Shaping a minibinder against a cyanobacterial DUF393 protein

The target is a DUF393 domain-containing protein from Cyanobacteriota, and the sequence used here may be just one domain of it.

Target sequence: MTYLVIYDGNCNLCTNLVRLLEQLDRGRLFEYAPMQAQEVLSRYGITPQGCELGMILLDPAAPERRWQGSSAAEEIARLLPGGELFVKAYRALPGLKPTGDRFYEQIRDRRYEWFGRRADTYQSQYPTSKS

The site is mostly helical. One side includes target residues N12, L13, N16, L17 and L20. The other runs from a loop carrying L93, P94 and G95 through T99, F103 and R110 to W114 and F115. The binder is a 78-residue minibinder with two helices facing this surface.

Starting binder: KKKLSKEEILEEVDEMIDEFFDDLYRNVAKFITRDARRRGLDEDKAEFLLKDAKKAFRIMRRAAKLFVERVLRRQDDD

Co-folded model of the target and the binder:
């Protein structure tokens, strides 16, 4: 079973996060597509404006099940080795998730200003193969 | 208007990371302390949990800072 990560391929921070995830997972759980791939967005009913709210995680076999932004980062962390226990505690303790959501949003809103843009859209080594 | 240098951006992000983890710890400490009082938990157990939480947040804080530094210093190498 694989999940699809939709990321901003022109965002330096976002592409480095994807590259880190690629190194950790090595294509076992995740495949990737940039939000600049219009065909992928159309396939899943996602607007380009909707992508500005953050990265999207979805299950191609059940695409209505999806997460975005801070929630997507959280679910990705849960799926990685050792992440389930950490995320379980994170969700259970009051105050932690709101604090993390705020931090995510602050970074997201400054992502281009602080970390720059790519001229070319980053293409993952583990692209979505669904066609 | 004035573009921040990479060192200035790193300094801003480091401060933001520090505030984030300090805030997380304060929330966890408040919750643990209040829950211990309400449930009558052993003071030694609450102190142990606080020490573990502090250590975990220190590790995560360091990892976050190293990642950001890596992104800022190597973003155009390839």
């Amino acid at each position: 079973m694989t999940y699809l990560v939709i990321y901003d391929g022109n965002c330096n921070l976002c592409t480095n996060l994807v590259r880190l995830l690629e190194q950790l997972d090595r294509g076992r759980l995740f495949e990737y597509a940039p939000m600049q791939a219009q065909e992928v967005l159309s396939r899943y009913g996602i607007t380009p404006q909707g992508c500005e709210l953050g990265m999207i995680l979805l299950d191609p076999a059940a695409p209505e099940r999806r997460w975005q932004g801070s929630s997507a980062a959280e679910e990705i962390a849960r799926l990685l080795p050792g992440g389930e226990l950490f995320v379980k505690a994170y969700r259970a303790l009051p105050g932690l998730k709101p604090t993390g959501d705020r931090f995510y949003e602050q970074i997201r809103d400054r992502r281009y200003e602080w970390f720059g843009r790519r001229a070319d859209t980053y293409q993952s080594q583990y692209p979505t193969s669904k066609s | 208007k004035k573009k921040l240098s990479k060192e200035e951006i790193l300094e801003e992000v480091d401060e933001m990371i520090d505030e984030f983890f300090d805030d997380l710890y304060r929330n966890v400490a408040k919750f643990i302390t209040r829950d211990a009082r309400r449930r009558g938990l052993d003071e030694d157990k609450a102190e142990f949990l606080l020490k573990d939480a502090k250590k975990a947040f220190r590790i995560m804080r360091r990892a976050a800072k190293l990642f950001v530094e890596r992104v800022l210093r190597r973003q155009d190498d390839d």

Every structure and binding effect described here is a computer prediction, with no measurement behind it. Each step makes one edit to the binder and is compared with the current lead, the best design up to that point.

What happens with Q75D, in the loop after the binder's second helix? Computed binding stays about level. Q75 only grazes target N12 and F115, whereas the aspartate rests against N12 and hydrogen-bonds to it. A new hydrogen bond need not be a net gain, perhaps because both partners give up water to form it. The starting design remains the current lead.

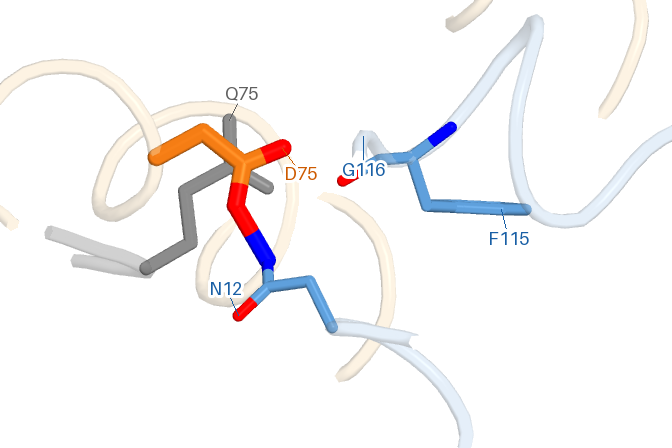
Q75D beside target N12 and F115, with the old side chain in gray, the new one in orange and target residues in blue. Each close-up shows one of several predicted models, with close polar atoms joined by dashes; the discussion ignores those that don't recur across predictions.

How does L72V, in the second helix, fare? Predicted affinity rises sharply. Leucine and valine both lie against target F115, so the partner is unchanged. Elsewhere, binder N27 gains contact with target G95, and binder F67 loses target L20. The shorter side chain may let the helices settle differently, though these contacts do not explain so large a gain. V72 is carried forward.

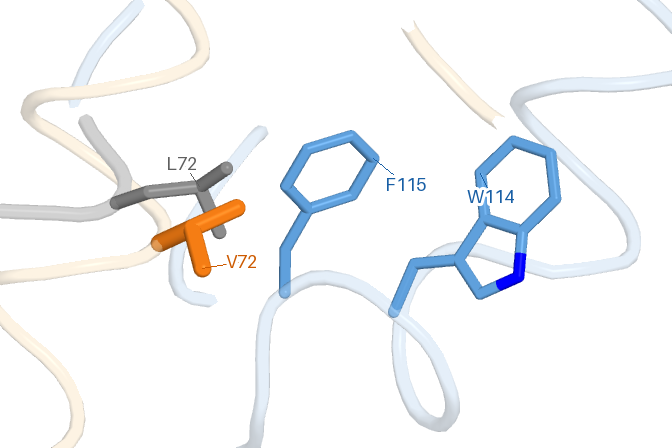
L72V with target W114 and F115.

What does Q75D do now that V72 is in place? The modelled interface deteriorates badly. In this lead, Q75 lies against target F115 and hydrogen-bonds to the backbone of W114 and F115. Aspartate is shorter, has no side-chain hydrogen to donate, and finds no lasting partner. Binder V68 also loses F115, and a few contacts gained elsewhere do not compensate. The same edit probably costs more here because the glutamine now has a job. Q75 stays.

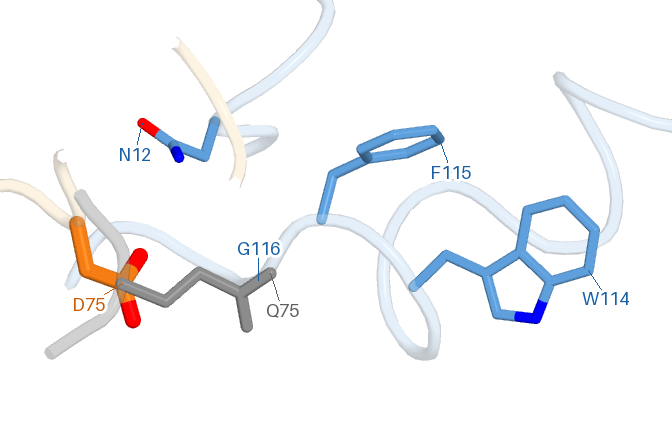
Q75D with target N12, W114 and F115.

What follows from L24S, in the first helix? Computed binding goes down. The binder's leucine sits against target L96 and T99, which serine hardly reaches. A small polar side chain is probably a poor cover for this largely nonpolar patch, and a new hydrogen bond from binder E12 to target W114 does not offset the loss. The leucine is retained.

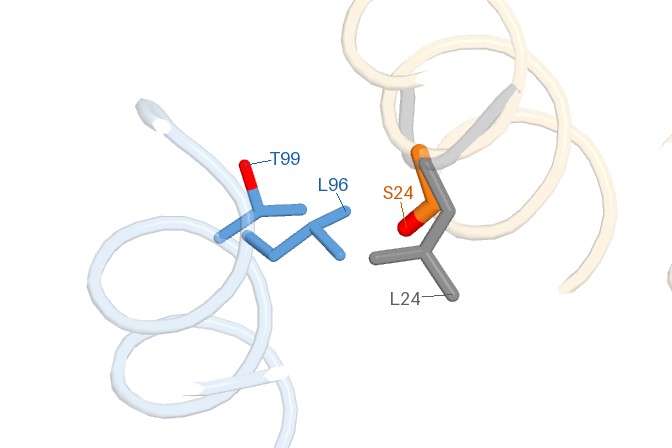
L24S with target L96 and T99.

How does the second helix respond to F67E? The variant underperforms in silico by a wide margin. F67 lays its ring against target N16 and L17, but with glutamate the binder can no longer be placed reliably, so no new contacts can be described. Trading a broad nonpolar face for a charge beside a leucine is a plausible cause. The edit is dropped.

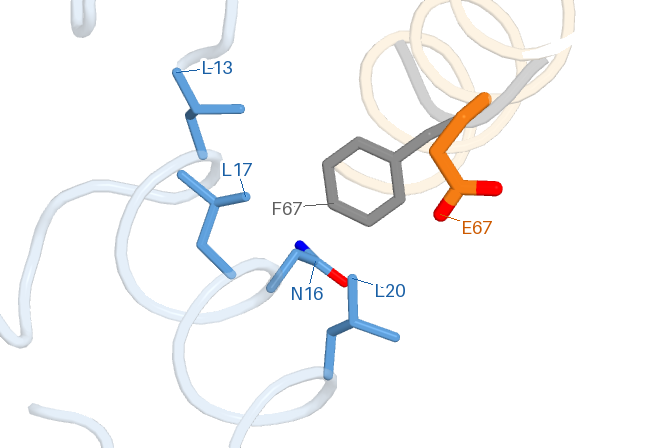
F67E with target L13, N16, L17 and L20, the variant laid onto the earlier design's pose.

What about V71S, one turn further along that helix? Predicted affinity is essentially unchanged. V71 touches target N16 and F115, and its backbone hydrogen-bonds to target N12. Serine keeps the F115 contact and hydrogen-bonds to N16 instead, while binder F67 picks up target L13. The position borders both polar and nonpolar groups, which may be why either small residue serves. The current lead keeps valine.

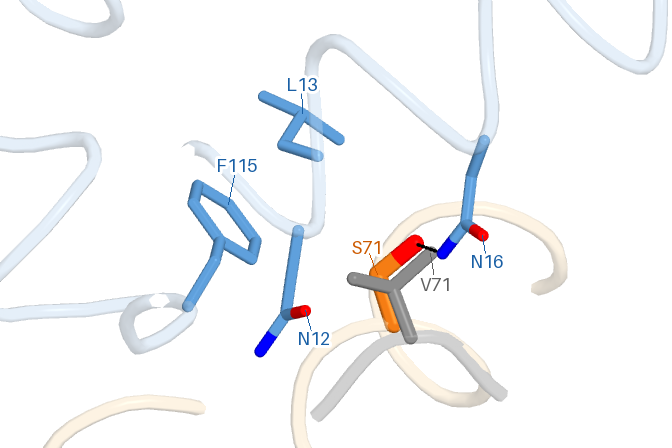
V71S with target N12, N16 and F115.

What is the effect of F20M, in the first helix? The modelled interface deteriorates. F20 spans target T99 and F103, while methionine holds only F103, and binder I17 loses its own contact with that ring. Binder E12 gains a hydrogen bond to target W114, to no net benefit. A flexible chain seems to fill this space less well than a flat ring, so F20 stays.

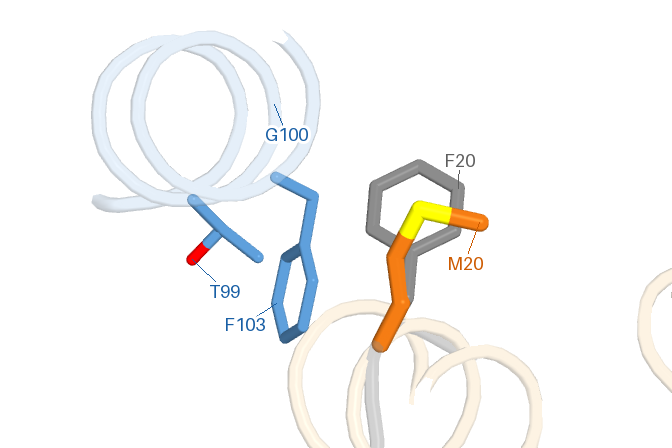
F20M with target T99, G100 and F103.

Where does F67M take the design? Computed binding goes down steeply. The ring that met target N16 and L17 is gone, and the methionine variant has no dependable binding position. Methionine is uncharged and hydrophobic, so charge cannot be the whole explanation for the glutamate result. The shape of phenylalanine probably matters, and it is kept.

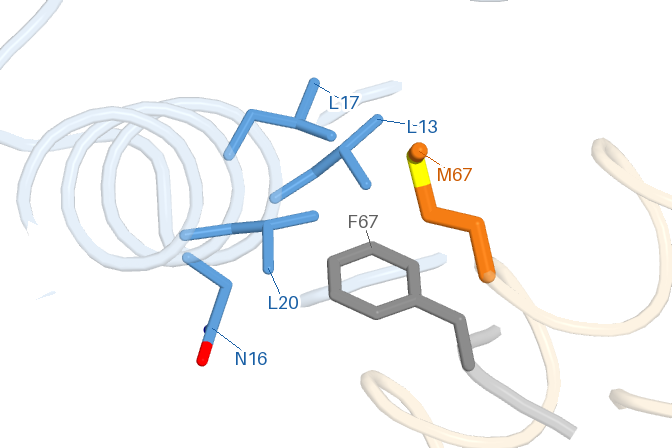
F67M with target L13, N16, L17 and L20.

How does V71F compare with the current lead? It underperforms heavily in silico. Valine fits beside target N16 and F115 with its backbone bonded to N12, whereas phenylalanine leaves the binder's placement uncertain. Since serine is tolerated here, the likeliest reading is that there is too little room for a ring. The lead is unchanged.

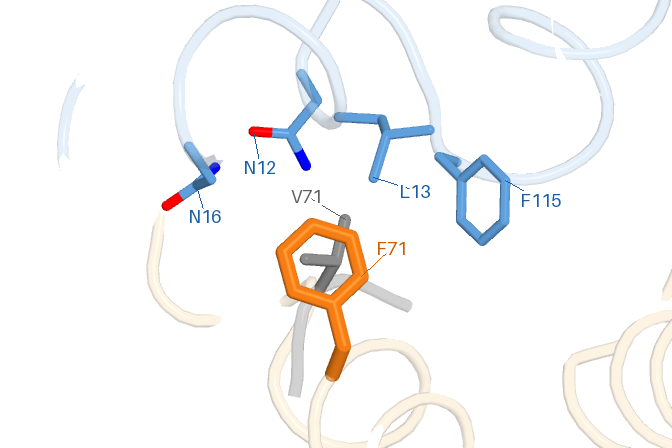
V71F with target N12, L13, N16 and F115.

What comes of I9Y, early in the first helix? Predicted affinity falls a long way. I9 rests against target W114, but the tyrosine variant docks differently. Y9 lies against target Q23 and R26 and hydrogen-bonds to the backbone of target Q23 and L24. These contacts belong to another arrangement altogether, which suggests that the bulky ring is poorly accommodated in the original one. The edit is set aside.

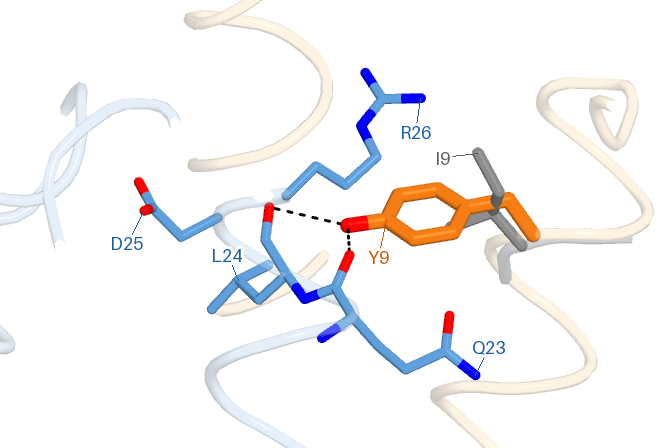
I9Y with target Q23, L24 and R26, the old binder laid onto the new pose.

What does K2E, in the binder's opening loop, change? Computed binding hardly moves. Neither lysine nor glutamate makes a persistent contact with the target, and the only addition is binder V71 meeting target L13. Reversing a charge away from the interface appears to matter little. K2 remains.

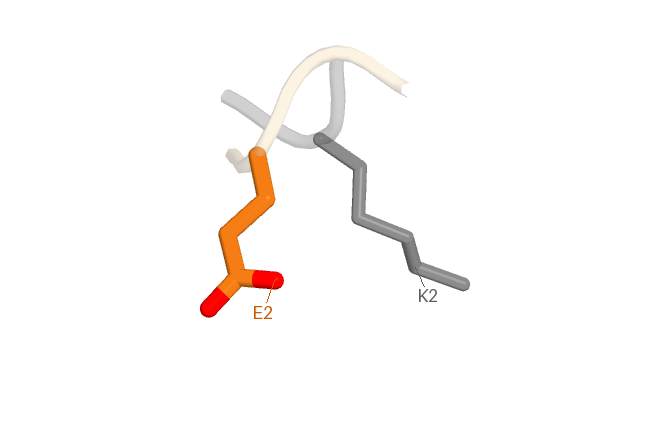
K2E, with no target residue close enough to be drawn.

How does F67L turn out? The modelled interface deteriorates severely. As with methionine, the contacts of F67 with target N16 and L17 give way to a complex too uncertain to interpret. Leucine is hydrophobic and suits helices well, so those qualities seem insufficient without the breadth of an aromatic ring. F67 is kept.

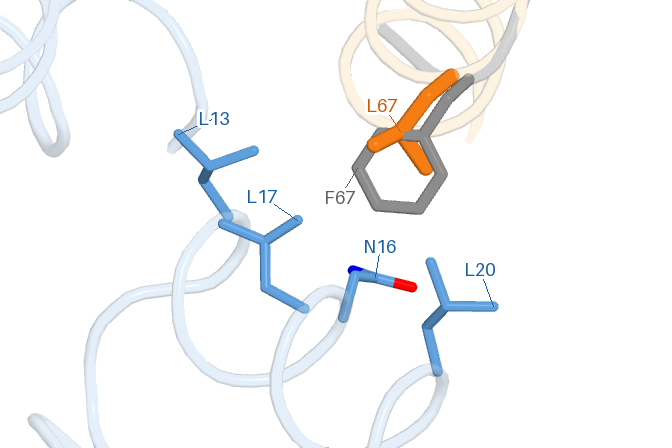
F67L with target L13, N16, L17 and L20.

What happens with I9R, in the first helix? The variant outperforms the current lead in silico. Arginine lies against target W114 as isoleucine did, and its long chain and flat, positive tip are well suited to a tryptophan ring. Binder E12 now forms a salt bridge with target R110 and a hydrogen bond with W114, though it also comes close to the like-charged target E113. The arginine may help offset that crowding of negative charge. R9 joins V72 in the current lead.

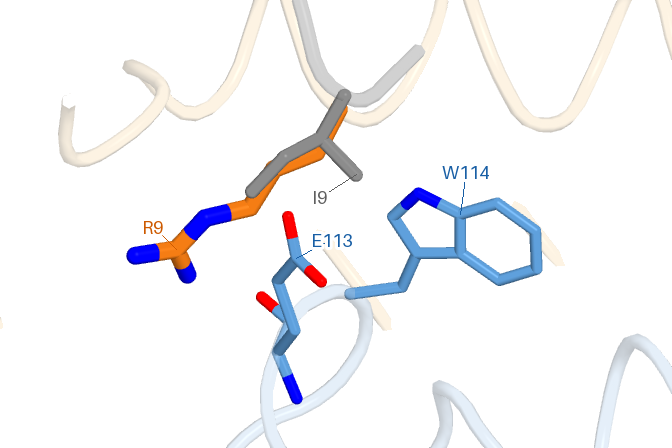
I9R with target E113 and W114.

What is the result of V71Y, in the second helix? Predicted affinity falls sharply. In this lead, valine nestles among target N12, L13, N16 and F115, with the same backbone hydrogen bond to N12. With tyrosine, no trustworthy docking emerges. This echoes phenylalanine and supports the inference that the space is too tight for a ring, with or without a hydroxyl. V71 stays.

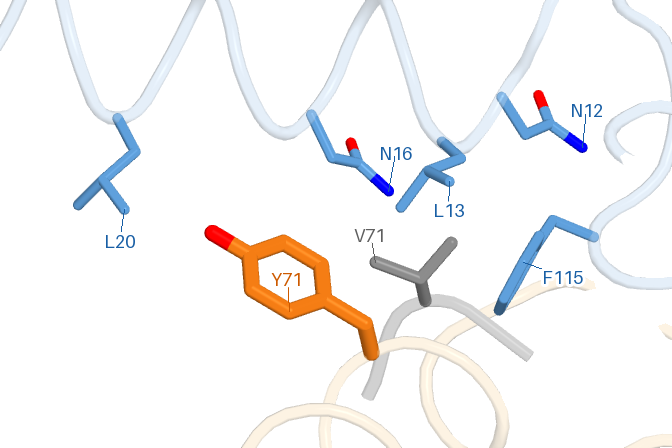
V71Y with target N12, L13, N16 and F115.

How does R9V affect the design? Computed binding goes down. Valine still touches target W114, and binder E12 is no longer close to target E113, which on its own should be a relief. The contacts therefore do not explain the drop. Arginine's reach or charge may offer something that valine and isoleucine lack, and R9 is retained.

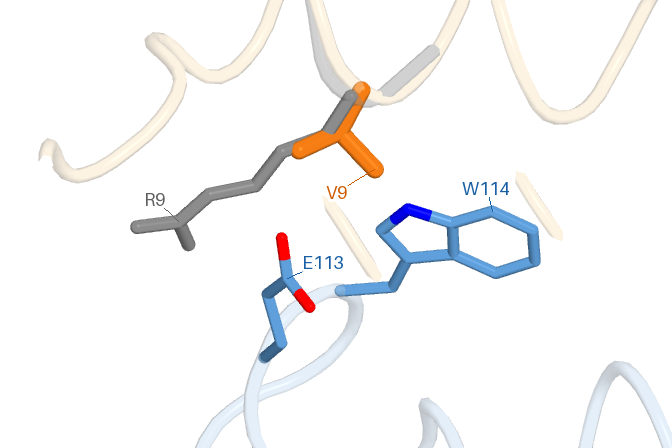
R9V with target E113 and W114.

What does F31Y, further along the first helix, bring? The modelled interface is about as good as before. Both rings lie against L93 in the target's loop, and the added hydroxyl gains no new partner. It seems to be tolerated without contributing, so the current lead keeps F31.

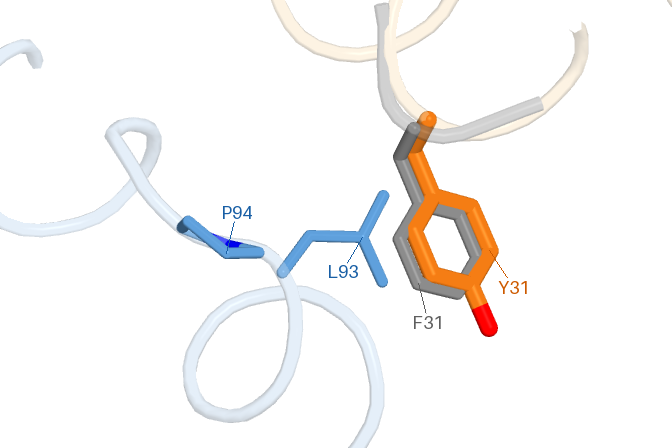
F31Y with target L93 and P94.

Where does F20L, in the same helix, leave the binder? Predicted affinity falls. Leucine does not maintain the contacts F20 makes with target T99 and F103, and the binder shifts. Binder E12 and M16 lose contact with target W114 and Q106 respectively, and binder Q75 loses its hydrogen bond to the W114 backbone. Taken with the methionine result, this suggests that the ring helps seat the whole binder. F20 stays.

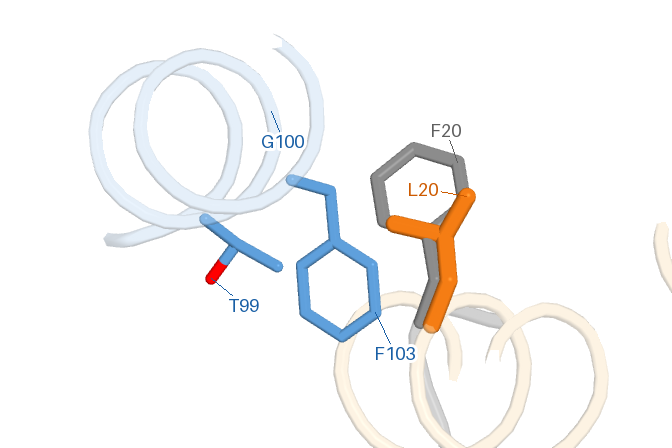
F20L with target T99, G100 and F103.

How does M16A, also in the first helix, perform? Computed binding goes up. Methionine presses against target F103, Q106, I107 and W114, while alanine only brushes F103, Q106 and W114. The contacts alone do not account for the gain. Methionine may crowd the site or be costly to hold still, and alanine also favors helix formation. A16 is carried forward.

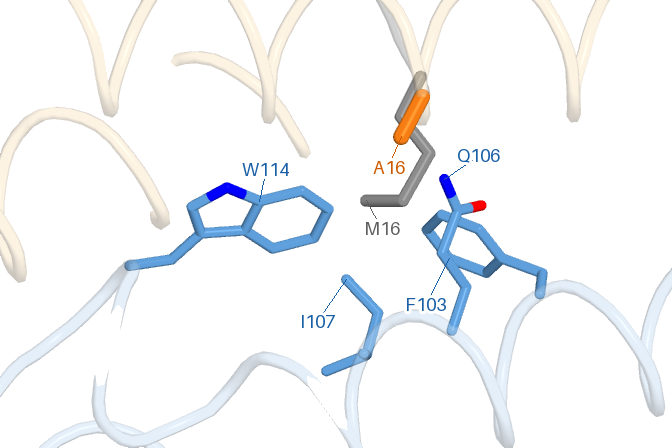
M16A with target F103, Q106, I107 and W114.

What does F67K do in the second helix? It underperforms the current lead in silico. Lysine loses the ring's contact with target L17 and only skims N16, and the backbone hydrogen bond from binder V71 to target N12 disappears. Like the other replacements here, it lacks the broad, flat face that this patch seems to need. The edit is not kept.

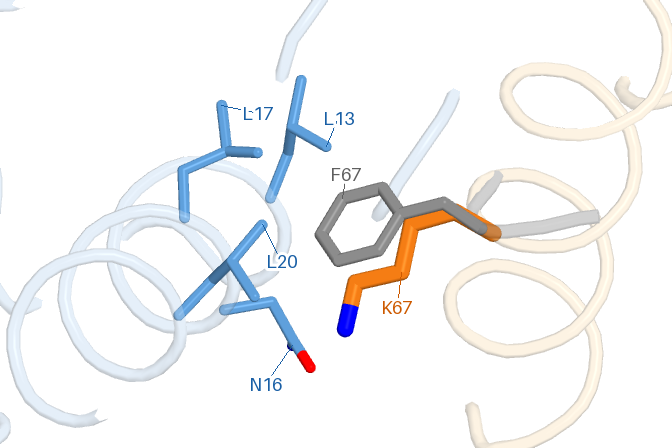
F67K with target L13, N16, L17 and L20.

The best design overall carries L72V, I9R and M16A. Its predicted binding is far better than that of the starting binder, and its interface is modelled with confidence.

Final binder: KKKLSKEERLEEVDEAIDEFFDDLYRNVAKFITRDARRRGLDEDKAEFLLKDAKKAFRIMRRAAKLFVERVVRRQDDD

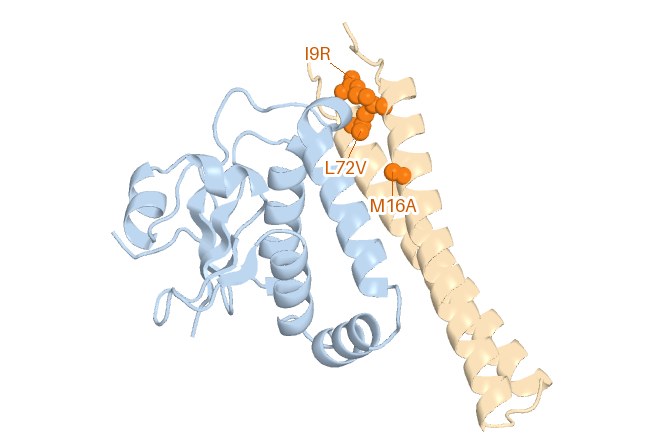
The whole final complex, with the target in pale blue, the binder in pale orange and the side chains that differ from the start as orange spheres.

For this target, the predictions favor phenylalanine at two binder positions: F20 against target T99, G100 and F103, and F67 against target N16 and L17. Binder L24 supplies nonpolar cover for target L96 and T99, and either phenylalanine or tyrosine at binder position 31 suits target L93. Beside target W114, arginine is the preferred residue tried at binder position 9, with binder E12 nearby pairing with target R110.

Elsewhere the predictions favor compact side chains on the binder: alanine at 16, valine at 72 against target F115, and valine or serine at 71. They argue against a ring at 71, tyrosine at 9, serine at 24, nonaromatic replacements at 20 or 67, and aspartate at 75 once V72 is present.